# Nanobody design against an Actinomadura Roadblock/LC7 protein

The target is a Roadblock/LC7 domain-containing protein from Actinomadura.

Target sequence: MTSPPPSITPAEPRSGTGDLGWLLVNFLEEVPGVDAGVLGTLDGLPLASAGLSEAKSAHLAAVATTQNSAGKAGGNIIDPPGGDVELVIVQLSRRYVFVMNTQQGTTGDTAVAGTLLTVLAAPDVDTRMVGNEMAALIKSVARHLGTTTRTATADGSVNAGPGDEA

Starting nanobody, numbered sequentially along the chain: QVQLVESGGGLVQPGGSLRLSCAASGFTFSKYIMNWYRQVPGQGLEWVTSISKSEITAYADSVKGRFTVSRDNPKSTVSLQMNSLKPEDTGVYYCMAAVNKDSDERHWGQGTQVTVSS

Predicted structure:
Amino acid sequence: MTSPPPSITPAEPRSGTGDLGWLLVNFLEEVPGVDAGVLGTLDGLPLASAGLSEAKSAHLAAVATTQNSAGKAGGNIIDPPGGDVELVIVQLSRRYVFVMNTQQGTTGDTAVAGTLLTVLAAPDVDTRMVGNEMAALIKSVARHLGTTTRTATADGSVNAGPGDEA
Amino acid sequence: QVQLVESGGGLVQPGGSLRLSCAASGFTFSKYIMNWYRQVPGQGLEWVTSISKSEITAYADSVKGRFTVSRDNPKSTVSLQMNSLKPEDTGVYYCMAAVNKDSDERHWGQGTQVTVSS
Repeated sequence: MTSPPPSITPAEPRSGTGDLGWLLVNFLEEVPGVDAGVLGTLDGLPLASAGLSEAKSAHLAAVATTQNSAGKAGGNIIDPPGGDVELVIVQLSRRYVFVMNTQQGTTGDTAVAGTLLTVLAAPDVDTRMVGNEMAALIKSVARHLGTTTRTATADGSVNAGPGDEA
Repeated sequence: QVQLVESGGGLVQPGGSLRLSCAASGFTFSKYIMNWYRQVPGQGLEWVTSISKSEITAYADSVKGRFTVSRDNPKSTVSLQMNSLKPEDTGVYYCMAAVNKDSDERHWGQGTQVTVSS
């Protein structure tokens, strides 16, 4: 009686921030105690979010850039310098904020323009578990952003002549 | 038998509104993440929005601020309120149910046509 779904689906979903939204929704459901997330550029542009209004997503993306910069500055006060920020954790009385650089664990083949994954979590979460799950999500995000970033990065050097936006 | 049935599509002028509904049966609706996708003419399948079991939502940039997804677990329905419609929103809208992103099992509806034209 049940008709199976078509065995041939339309073309694969287009790459972009839309697929990242689905990934974030799934992440928030699967990781206990994480209520909201935003992926943003190092300049504070929100690329995808879940569990937040558009205005709050933009605000959190901007806050994440400040936290990333402050962490890097502090970690590089002494020699040898601490390097790039891998993870920032802010523990508040009623909330954690986690900020992870998406270039963490991605080198060479899948170089991605710097972005920050930020999540808000309950104060009783297992922070090691949240950090591990964020790192796993980043591999999926890096694949999507690598495609988008390469397209954007190449725009100035590709097809600048034929009249379309670059 | 799992079934998803979309309804509410139709012809509407630019700037108009439609409300799509997806009625689910044959599975425990409250355990599934519900998704809306659309097939735009000449393009591939495009993710539109998701709503999780605990009602966490996300939207594609092209629809943010204009579309609102909601679910009614007692009625086993997910709805998509579409406001300020544009010709670019024309396409076949599908609902999709999955337990999580890692599930091999995805349940798709048959789709409902939305046409935004003068």

All structures and binding outcomes described here come from computation, and none has been measured.

## Round 1: N35P and K101E

With N35P in CDR1 and K101E in CDR3, the design ranks lower than the start. In the starting model, binder N35 rests against target W22, while binder K101 lies across target W22, L23 and N26 and hydrogen bonds to N26 through its backbone.

The variant cannot be placed reliably, so its contacts are unknown. Proline may disturb the strand around position 35, and glutamate may suit the nonpolar W22 and L23 poorly. The starting design remains the current lead.

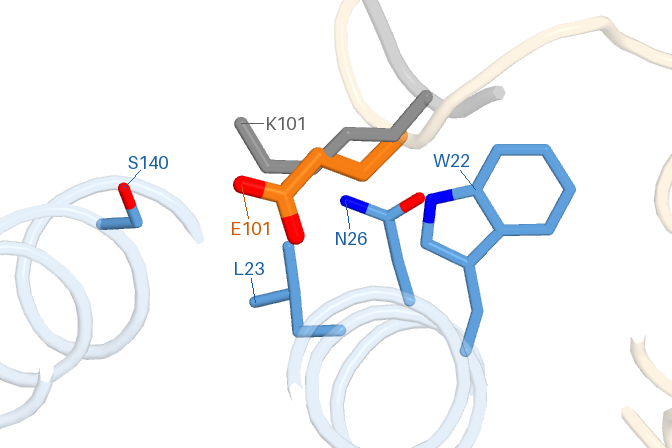
K101E beside target W22, L23, N26 and S140, with the old side chain in gray, the new one in orange and target residues in blue. Dashes in these pictures mark polar contacts in a single prediction; the text follows the consensus of the predictions, so the two can differ.

## Round 2: S52Y and I56Q

Two CDR2 changes, S52Y and I56Q, are together predicted to be harmful. In the current lead, binder S52 hydrogen bonds to target E29, and binder I56 sits against target L28 and A50.

No dependable binding geometry emerges for the variant. Tyrosine keeps a hydroxyl but holds it much farther from the backbone, and glutamine brings a polar amide to a hydrophobic contact. Either could be responsible, and neither is kept.

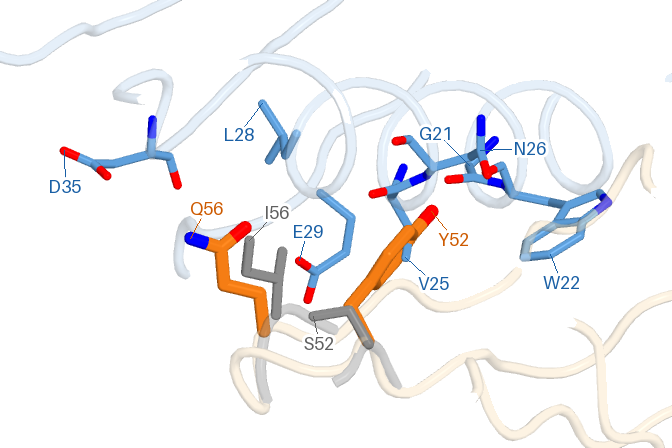
I56Q and S52Y, overlaid on the earlier design's pose, near target V25, N26, L28 and E29.

## Round 3: S52R and N100Y

Computed binding goes down when S52R is combined with N100Y in CDR3. Before the changes, binder N100 only grazes target W22, N26 and E30, and S52 has its hydrogen bond to target E29.

Arginine might seem a natural partner for that glutamate, but the model finds no convincing placement. A long side chain may not fit where serine already reaches E29, although the tyrosine could also be the cause. The current lead stands.

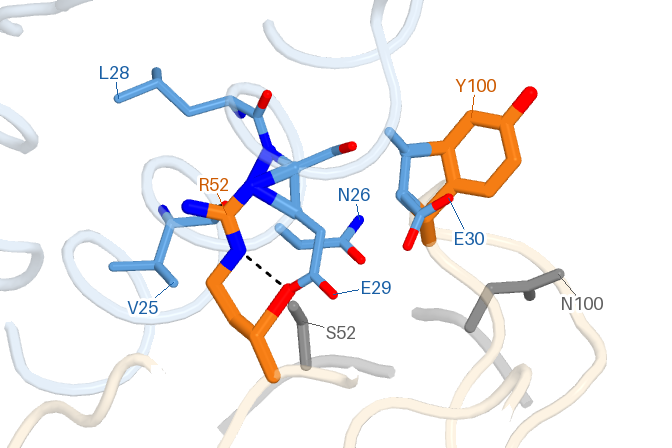
S52R and N100Y with target V25, N26, L28, E29 and E30.

## Round 4: S52W and N100F

The pair S52W and N100F is inferior by the score. Tryptophan removes the serine hydroxyl that bonds to target E29, and phenylalanine puts a nonpolar ring near the polar target residues N26 and E30.

The resulting complex is too uncertain to read. Crowding at binder position 52 would fit this round and the previous two, but each includes a second change. Both changes are dropped.

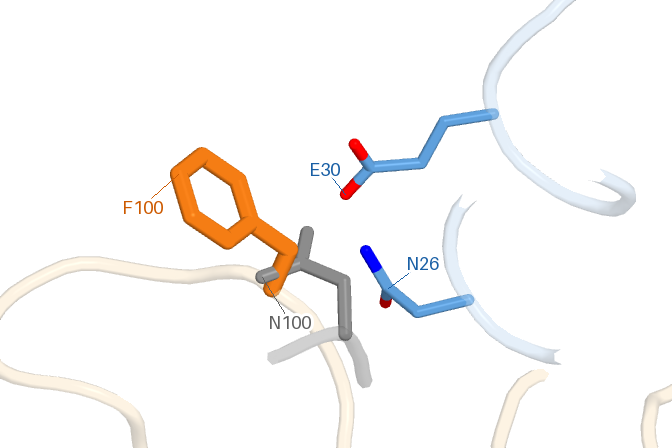
N100F, superimposed on the earlier design's pose, beside target N26 and E30.

## Round 5: N35W and T57Q

The modelled interface deteriorates with N35W and the CDR2 change T57Q. In the current lead, binder N35 touches target W22, and binder T57 forms a backbone-to-backbone hydrogen bond with target G51.

Glutamine could in principle keep that bond, so suspicion falls more readily on a bulky tryptophan crowding W22. Without a trustworthy pose this is only an inference. The current lead is unchanged.

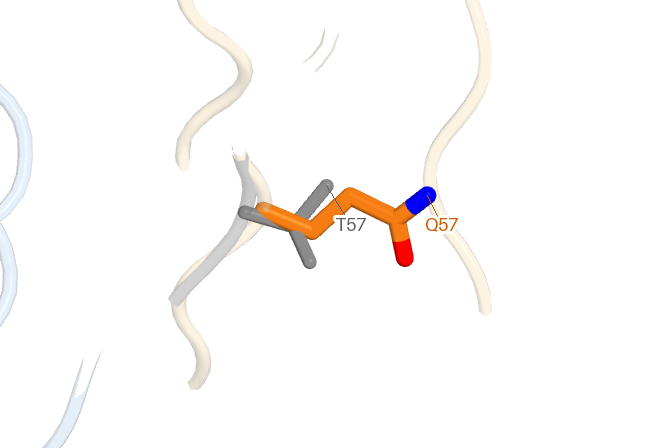
T57Q laid onto the earlier design's pose, with no target residue close enough to be drawn.

## Round 6: A58V and K101P

A design carrying A58V in CDR2 and K101P ranks lower and is set aside. Binder A58 originally nestles against target G21 and A50, small residues that allow a close approach.

Valine may be too large there, while proline could reshape the CDR3 backbone that bonds to target N26. The variant's position on the target is unresolved, so neither idea can be checked.

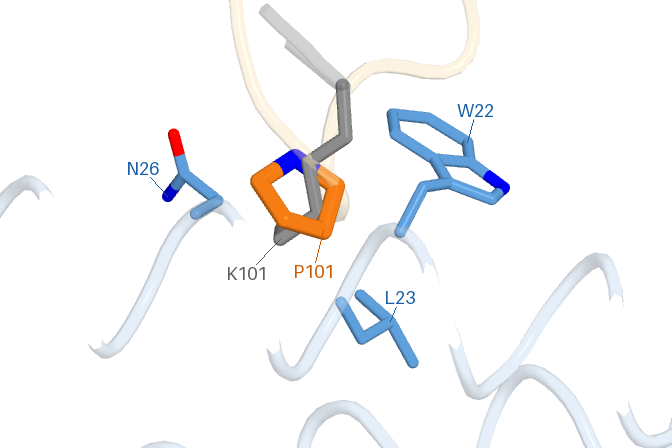
K101P with target W22, L23 and N26.

## Round 7: I56V and K101R

I56V and K101R, both conservative, together send computed binding down. Valine shortens the side chain that meets target L28 and A50. Arginine keeps the positive charge but brings a broader polar tip to target W22, L23 and N26.

There is no reliable model of the new contacts to explain the loss. Preserving chemical class at both positions is not enough here, and the start remains the current lead.

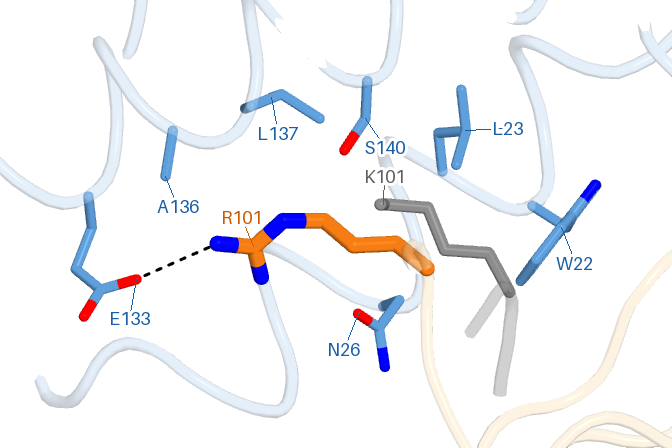
K101R among target W22, L23, N26, L137 and S140.

## Round 8: K101E

On its own, K101E is predicted to be harmful. The lysine's contacts with target W22, L23 and N26 give way to a complex with no well-defined arrangement.

This change therefore hurts even without the N35P of round 1. Glutamate offers less hydrocarbon than lysine to cover W22 and L23, and its charge may be unwelcome near target D19. It is not carried forward.

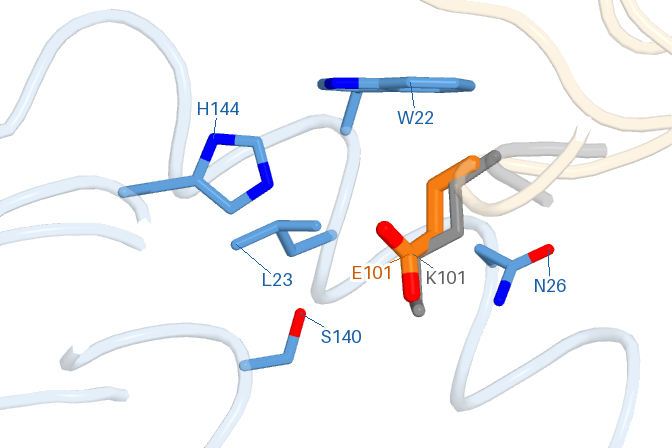
K101E with target W22, L23, N26, S140 and H144.

## Round 9: I33F and K53R

With I33F in CDR1 and K53R in CDR2, the modelled interface improves. Binder I33 touches only target W22, whereas F33 spreads across W22, V25, N26 and E29. Binder K53 merely leans on target E29, whereas R53 keeps that contact and forms salt bridges with E29 and E30.

The ring plausibly covers more of the helix face, and arginine's forked tip suits neighbouring carboxylates, though this round cannot divide the credit. Elsewhere, binder S50 gains contact with target W22, and binder T57 loses its backbone bond to target G51. This design becomes the current lead.

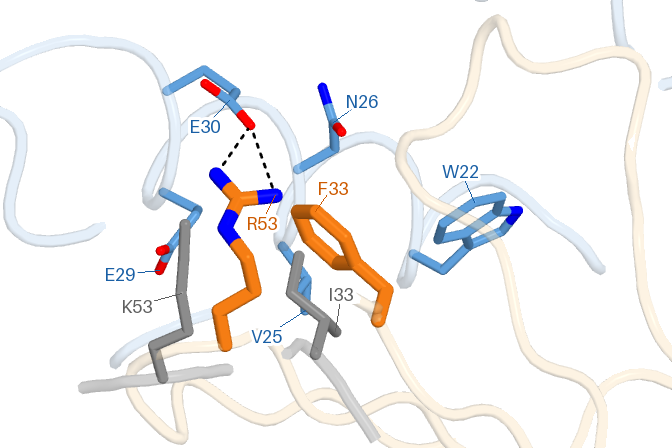
I33F and K53R against target W22, V25, N26, E29 and E30.

## Round 10: K101V

K101V ranks far lower than the new current lead. It replaces the long side chain lying over target W22, L23 and N26 with a short, branched one, and the binder no longer settles into a credible position.

Hydrophobicity alone appears insufficient at this site. Valine may lack the reach, or its branching may strain the backbone that bonds to N26. The change is discarded.

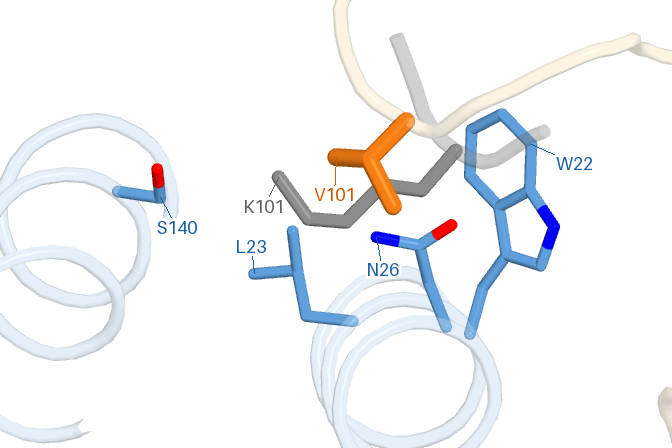
K101V beside target W22, L23, N26 and S140.

## Round 11: R53Y

Computed binding goes down with R53Y. The tyrosine still touches target E29, but the salt bridges to E29 and E30 disappear and the binder shifts.

In the new position, binder W47 meets target A48, binder D61 meets target P46, and binder Y59 makes a backbone hydrogen bond with target S49. Meanwhile, binder S54 loses its backbone bond to E29, and binder A58 leaves target G21. The gains apparently do not compensate, which suggests that charge pairing helps anchor CDR2. R53 stays.

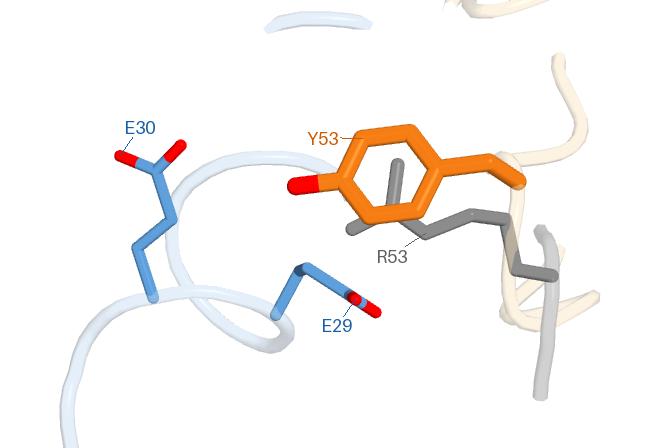
R53Y with target E29 and E30.

## Round 12: S50G and S52D

The CDR2 pair S50G and S52D is greatly inferior by the score. In the current lead, binder S50 contacts target W22, and S52 hydrogen bonds to target E29.

Glycine removes a side chain and loosens the backbone, while aspartate puts a negative charge beside E29. Repulsion is a reasonable guess, but the variant's placement is uncertain and the effects are not separated. Both serines are retained.

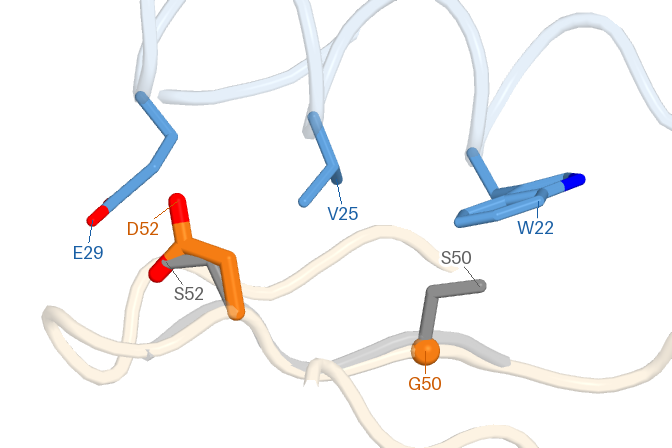
S52D and S50G, overlaid on the earlier design's pose, with target W22, V25 and E29.

## Round 13: T57I and K101Y

Together, T57I and K101Y are predicted to be helpful. Binder Y101 keeps the lysine's contacts with target W22, L23 and N26, including the backbone bond. It also lies against target D19 and hydrogen bonds to D19 and H144. Binder position 57 stays peripheral: threonine skims target V25, A50 and G51, and isoleucine only V25.

Target W22 also gains a hydrogen bond from binder N35 and contacts from binder M96 and A98. The contacts point to tyrosine, whose broad ring and distal hydroxyl are a combination that glutamate, proline, arginine and valine lack, but no variant isolates it. Both changes enter the current lead.

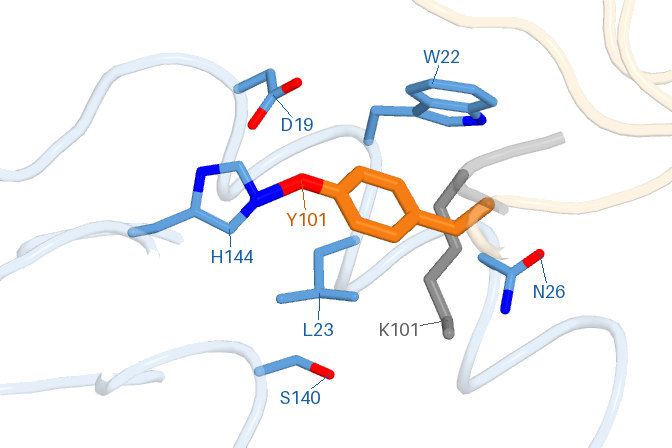
K101Y among target D19, W22, L23, N26, S140 and H144.

## Round 14: D102Y

The CDR3 change D102Y ranks higher. Binder D102 scarcely reaches target S140, whereas Y102 hydrogen bonds to it and rests against target L23.

Tyrosine again seems to suit a spot where nonpolar surface adjoins a polar partner. Elsewhere, binder K64 gains a hydrogen bond to target S49, and binder Y37 loses one to target D19. D102Y is carried forward.

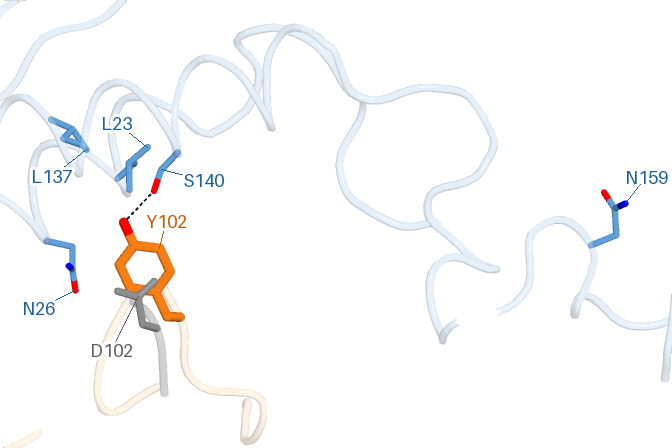
D102Y near target L23, N26, L137 and S140.

## Round 15: I56K and Y102P

The modelled interface deteriorates sharply with I56K and Y102P. In the current lead, binder I56 lies against target V25, L28 and E29, and Y102 engages target L23 and S140.

Lysine brings charge to a largely hydrophobic contact, and proline removes both ring and hydroxyl while constraining CDR3. No secure pose is available to tell these effects apart, and neither change is kept.

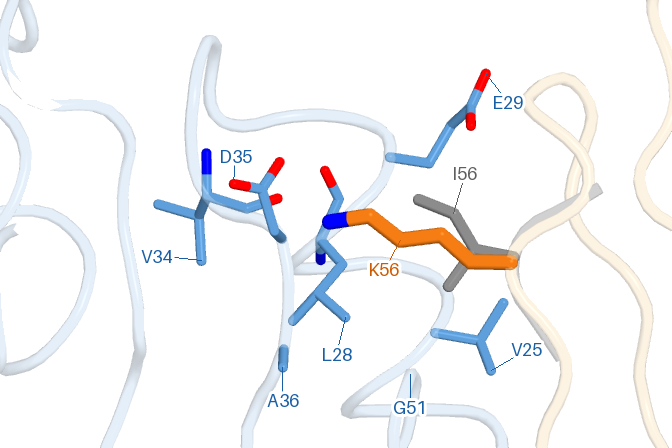
I56K, superimposed on the earlier design's pose, near target V25, L28 and E29.

## The final design and what the target favors

The best design is that of round 14, carrying I33F, K53R, T57I, K101Y and D102Y. It ranks far higher than the start, and its interface is predicted with moderate confidence.

Final sequence: QVQLVESGGGLVQPGGSLRLSCAASGFTFSKYFMNWYRQVPGQGLEWVTSISRSEIIAYADSVKGRFTVSRDNPKSTVSLQMNSLKPEDTGVYYCMAAVNYYSDERHWGQGTQVTVSS

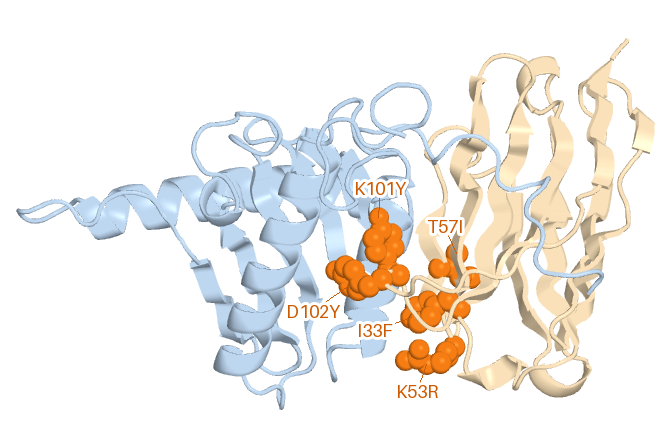
The whole final complex, with the target in pale blue, the binder in pale orange and the side chains that differ from the start as orange spheres.

The predictions favor a binder that covers the target helix from G21 to E30 and surrounds W22, here with binder N35, W47, S50, M96, A98, Y101 and R106. Aromatic side chains extend that coverage: binder F33 lies over target V25, N26 and E29, while tyrosines at 101 and 102 combine contact at target L23 with hydrogen bonds to D19, H144 and S140. The framework also meets target I8, P10, P13 and R14, although no round tests those contacts.

In CDR2, the models favor arginine at 53 facing target E29 and E30, small hydrogen-bonding serines at 52 and 54, hydrophobic isoleucine at 56 and compact alanine at 58. Position 57 contributes through its backbone, whose bond to target G51 is present in the final model.

The clearest things to avoid are glutamate or valine at binder position 101 and tyrosine in place of R53, each predicted to be harmful alone. Bulk or negative charge at 52, glycine at 50, replacements for N35 or I56, valine at 58, aromatics at 100 and proline at 101 or 102 also appear unfavorable, but that evidence comes only from paired changes.